User: I have a target and a starting nanobody. What is this target?
Target sequence: MCAQEKPIIKFPCDYPIKVIGDATPEFSEHVESVMNRQVGVRKYRKLSEKLSKNNTWVASTFIIKATSEEQVMTLSNCLKDDKCVKMVI
Starting nanobody: QVQLVESGGGLVQPGGSLRLSCVASGFTDNGYSVNWFRQAPGKEREFVAGVTGDGSRKYYADSVKGRFTVSRDDAKNTVYLQMNSLKPEDTGVYYCKRPDDEEGGSLWGQGTQVTVSS

Advisor: It is a DUF493 domain-containing protein from Gammaproteobacteria, and the sequence may be one domain of a larger protein. Structures and outcomes here are all computed: the effect of each sequence change is inferred from how a structure prediction rates the interface, not from a measurement.

User: Where does the nanobody sit?

Advisor: On a helix running from about P25 to R37, the neighbouring strand residues K46 to L51, and nearby loops. The surface is mixed in charge, with E29, E32 and E49 acidic and K46 and R37 basic. In the starting model, the binder's CDR1 lies along the helix, with N35 hydrogen-bonding to target E29. In CDR2, D54 pairs with target K46, R57 pairs with target E49, and Y59 covers target A23, T24 and P25. In CDR3, K97 pairs with target E29. Residues are numbered sequentially along each chain, not by an antibody scheme.

User: Trial 1 is S56W in CDR2. What does it do?

Advisor: The swap is predicted to be advantageous, so W56 joins the parent sequence. S56 hydrogen-bonds to target K46; W56 instead lies against target K46, S48 and E49. The likely gain is the broader contact of a large aromatic side chain.

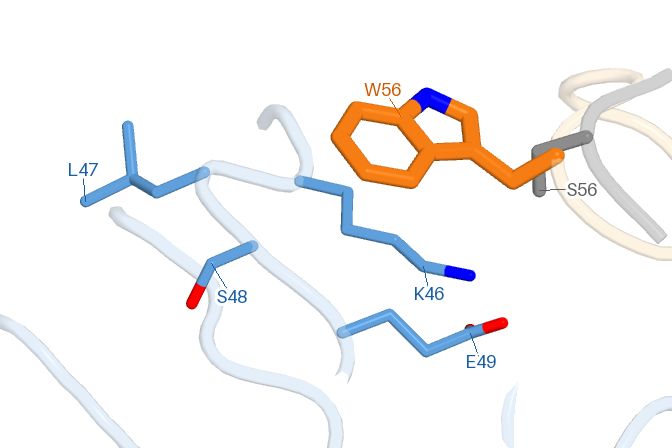
S56W, with the old side chain gray, the new one orange and target residues K46, L47, S48 and E49 blue. Only one of the repeated predictions is pictured each time, with dashes for its possible hydrogen bonds; the description keeps to bonds found in a majority of the models.

User: Trial 2 combines S33T + T52V + P99L, across all three CDRs.

Advisor: Computed binding goes down sharply, and the parent sequence stays as it was. Beforehand, binder S33 hydrogen-bonds to target E32, P99 rests on target E29, and T52 makes only slight contact. With the swaps, the model no longer places the binder reliably, so its contacts can't be read. Nothing here separates the three swaps.

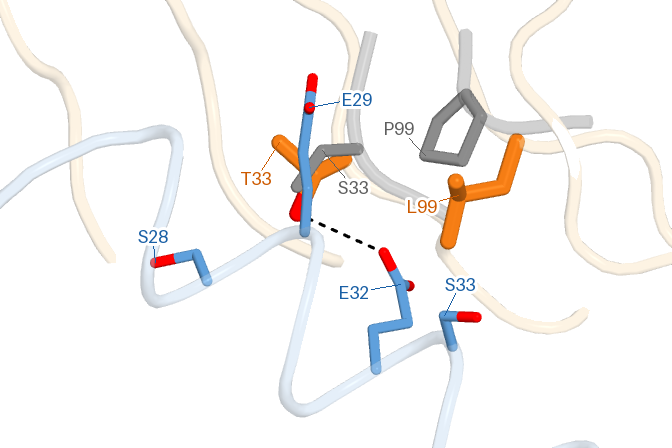
S33T and P99L, with target residues S28, E29, E32 and S33.

User: Trial 3 is G53D, in CDR2.

Advisor: Predicted to be strongly damaging, it is not kept. The backbone at 53 still hydrogen-bonds to target E32, but the new acidic side chain sits close to that glutamate. Repulsion between like charges is a plausible cause, and a new salt bridge from binder D29 to target R42 doesn't make up for it.

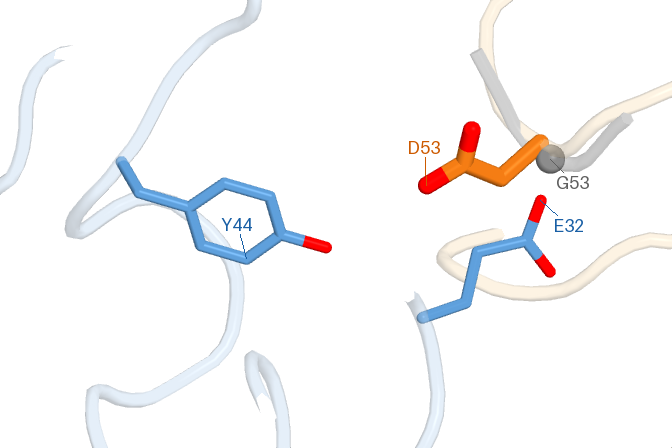
G53D, with target residues E32 and Y44.

User: Trial 4 brings G31A + K58T + S106D together, one in each of CDR1, CDR2 and CDR3.

Advisor: The modelled interface improves, and all three swaps enter the parent sequence. A31 keeps its backbone hydrogen bond to target N36 and adds contact with target V41. T58, like K58, has no steady target contact. D106 comes near target E29, a like charge that looks unhelpful. The credit can't be divided among them, though A31 shows the only clearly favorable new contact.

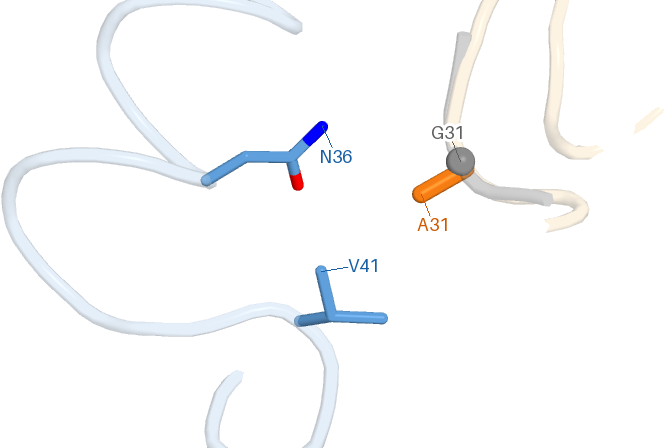
G31A, with target residues N36 and V41.

User: Trial 5 is P99R, in CDR3.

Advisor: Predicted affinity is higher, and R99 is carried forward. P99 rests on target E29, whereas R99 only grazes target E29, H30 and S33. The direct contacts are therefore no stronger, but a positive charge near an acidic residue may help. Binder D101 also gains contact with target R37.

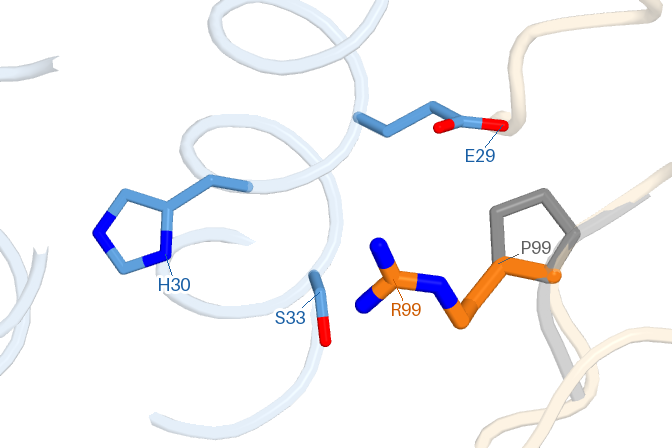
P99R, with target residues E29, H30 and S33.

User: Trial 6 is K97N, also in CDR3.

Advisor: The predicted effect is strongly negative, so K97 stays. It forms a salt bridge with target E29, and asparagine has no charge to replace it. The binder also loses its dependable placement in the model, which suggests that this charge pair matters a great deal.

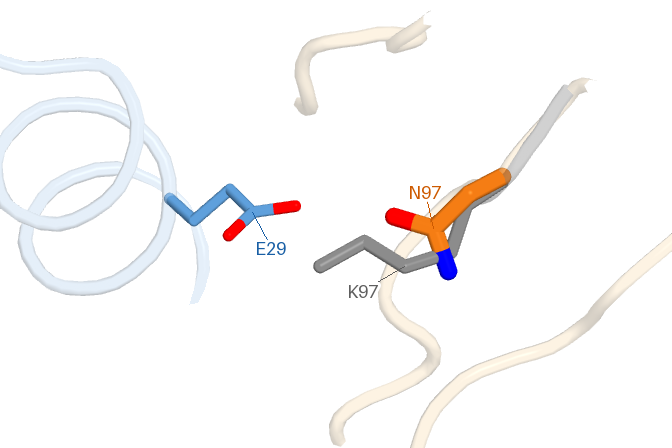
K97N laid onto the earlier design's pose, with target residue E29.

User: Trial 7 returns to position 56 with W56V.

Advisor: Computed binding goes down, and W56 remains. The tryptophan covers target K46, S48 and E49, while V56 only just reaches E49. Valine is probably too small to fill the same space. D106 is no longer close to target E29, but losing that like-charge contact doesn't rescue the design.

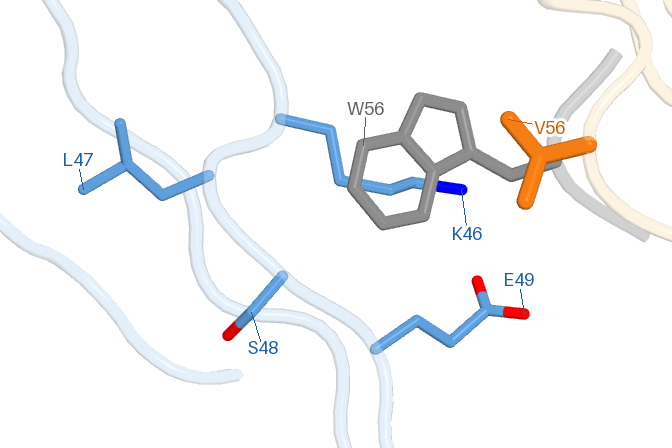
W56V, with target residues K46, L47, S48 and E49.

User: Trial 8 tries W56K there.

Advisor: This one is predicted to be severely damaging and is dropped. K56 has no steady contact with the target, and the whole binder is placed differently. Lysine lacks the aromatic surface and brings a positive charge to a spot that had been beside target K46, which may be why the original placement is not kept.

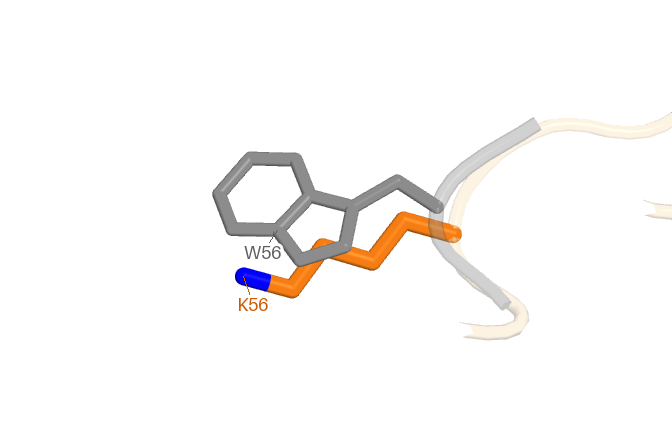
W56K, with the old binder laid onto the new pose and no target residue close enough to be drawn.

User: Trial 9 is A31G + W56S + R99P, which puts three starting residues back.

Advisor: The modelled interface deteriorates greatly, and the parent sequence is unchanged. G31 keeps the backbone hydrogen bond to target N36 but loses contact with V41. S56 trades the tryptophan's broad contact for a hydrogen bond to K46. P99 rests on target E29 again, while D101 loses its contacts with target S33 and R37. Together the reversals cost a lot, but this trial can't say how much each contributes.

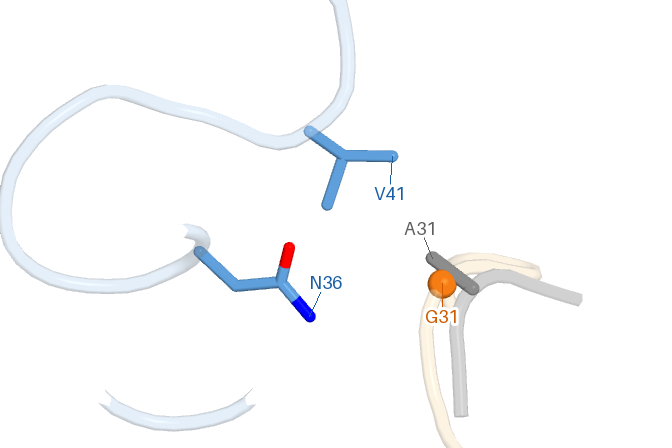
A31G, with target residues N36 and V41.

User: Trial 10 is R57L, in CDR2.

Advisor: It is predicted to be tolerated, with essentially no change, and R57 is retained. L57 still lies against target E49 but gives up the salt bridge to it and the contact with L51. Those losses would suggest a penalty, and the contacts don't explain why none appears.

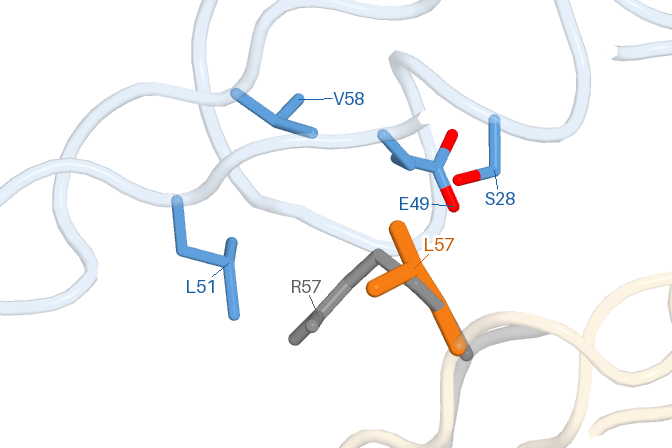
R57L, with target residues S28, E49, L51 and V58.

User: Trial 11 is W56S on its own.

Advisor: Predicted affinity is lower, so the tryptophan stays. S56 recovers its hydrogen bond to target K46 but loses the contact with S48 and E49. One polar contact appears to be worth less here than a wide aromatic surface, in line with the other swaps tried at 56.

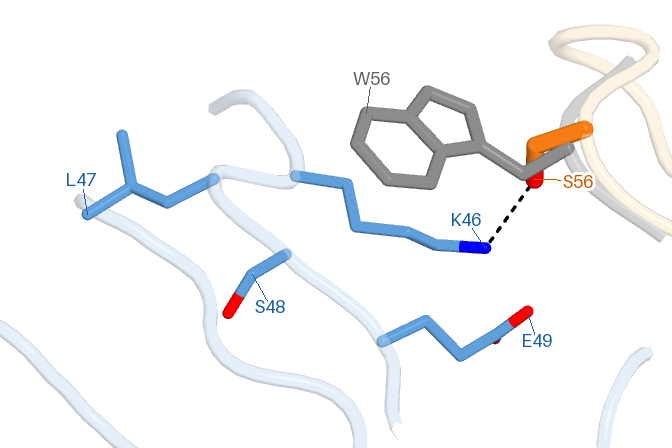
W56S, with target residues K46, L47, S48 and E49.

User: Trial 12 is D101V, in CDR3.

Advisor: Computed binding holds about level, and D101 is kept. The aspartate hydrogen-bonds to target S33 and touches R37; V101 only grazes R37. Meanwhile, binder R99 gains a hydrogen bond to target S33 and Y32 touches that residue too, which may offset the loss.

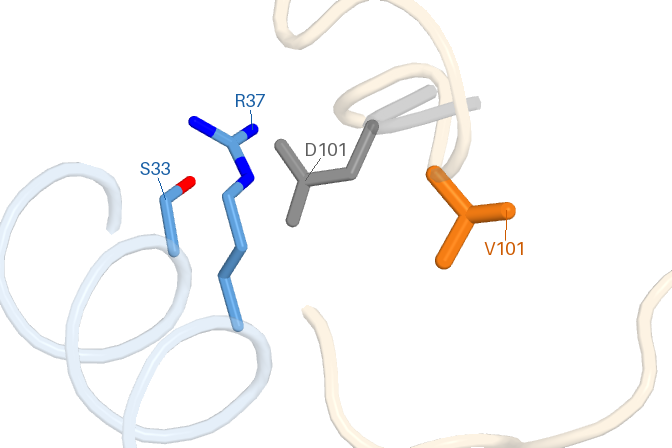
D101V, with target residues S33 and R37.

User: Trial 13 is S33G, in the binder's CDR1.

Advisor: It is predicted to be damaging and goes no further. The backbone hydrogen bond to target E32 survives, but glycine has no side chain to make the second one. Binder N35 also loses its hydrogen bond to target E29, and D101 its contacts with target S33. The missing hydroxyl is a likely part of the cost.

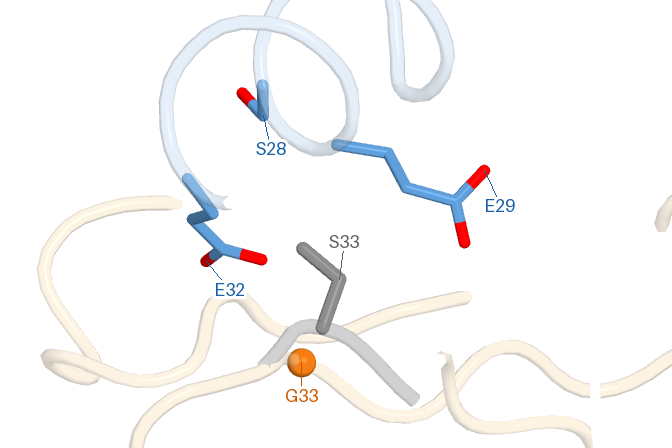
S33G, with target residues S28, E29 and E32.

User: Trial 14 is S33L + R57Y + R99S.

Advisor: The predicted effect is heavily negative, and none of the three is adopted. The model gives no trustworthy placement, so the new contacts can't be interpreted. Leucine at binder position 33 can't restore serine's side-chain hydrogen bond, but the trial doesn't isolate that swap from the other two.

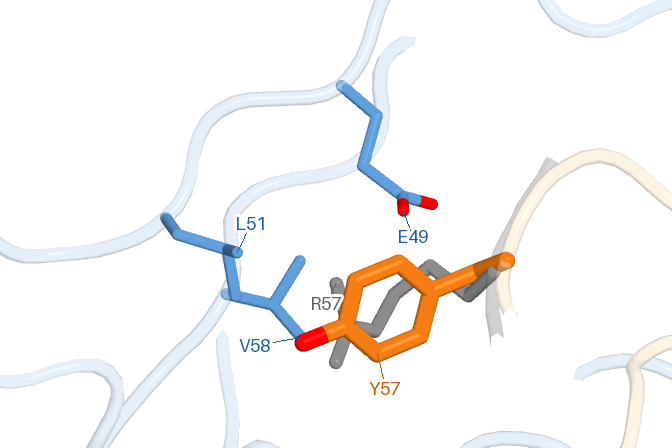
R57Y laid onto the earlier design's pose, with target residues E49, L51 and V58.

User: Trial 15 is R99Y.

Advisor: Predicted affinity is far lower, so R99 stays. Y99 only grazes target S33, and the binder shifts. A31 loses target V41, and D101 loses target S33. Tyrosine lacks arginine's positive charge, which may matter beside target E29.

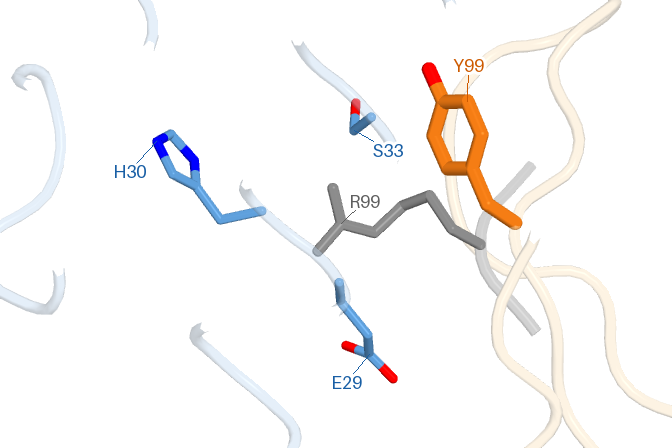
R99Y, with target residues E29, H30 and S33.

User: Trial 16 is Y32R, in CDR1.

Advisor: The modelled interface deteriorates, and Y32 is kept. R32 gains a salt bridge with target E32 and a hydrogen bond to target S33, but the tyrosine's contact with N36 is gone. A31 also loses its contacts with N36 and V41, and D101 its contact with R37. The new polar contacts seem not to repay those losses.

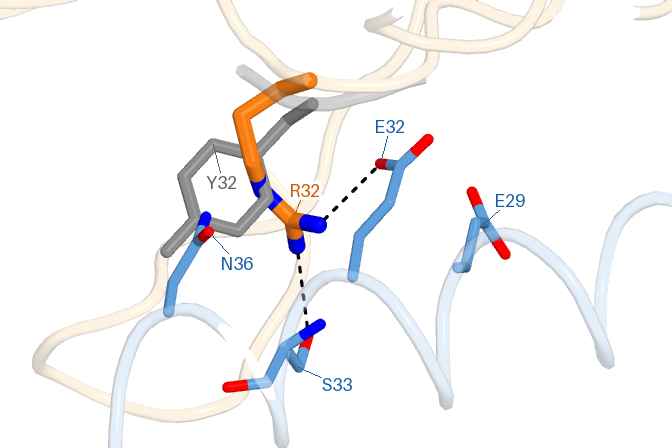
Y32R, with target residues E29, E32, S33 and N36.

User: Which design comes out best overall?

Advisor: The parent sequence as it stood after P99R: the start plus S56W, G31A, K58T, S106D and P99R. Its predicted interface is far better than the starting one, and its modelled placement is confident. Whether it really binds is unknown.
Final sequence: QVQLVESGGGLVQPGGSLRLSCVASGFTDNAYSVNWFRQAPGKEREFVAGVTGDGWRTYYADSVKGRFTVSRDDAKNTVYLQMNSLKPEDTGVYYCKRRDDEEGGDLWGQGTQVTVSS

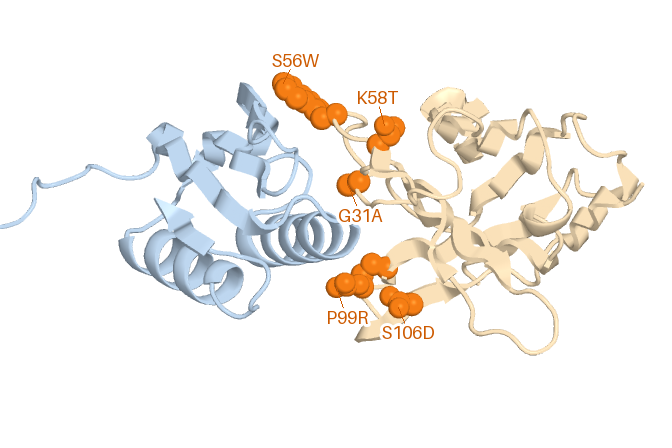
The whole final complex, with the target pale blue, the binder pale orange and the side chains that differ from the start shown as orange spheres.

User: So what does this target want from a binder?

Advisor: The predictions favor a large aromatic at binder position 56, over target K46, S48 and E49; serine, valine and lysine all fare worse there. They favor a positive charge at 97 to pair with target E29, and arginine at 99, where proline and tyrosine both rank lower.

In CDR1, they favor serine at 33, whose backbone and side chain both bond to target E32, and tyrosine at 32 against N36. Alanine at 31 looks promising because it reaches V41, but it was never tested alone. Position 53 is best kept free of acidic side chains, since target E32 is close by.

Positions 57 and 101 look more forgiving: R57L and D101V each leave the prediction about level, though R57Y appears only in a failing combination. D106 arrived in a helpful group yet sits near target E29, so its own value remains open.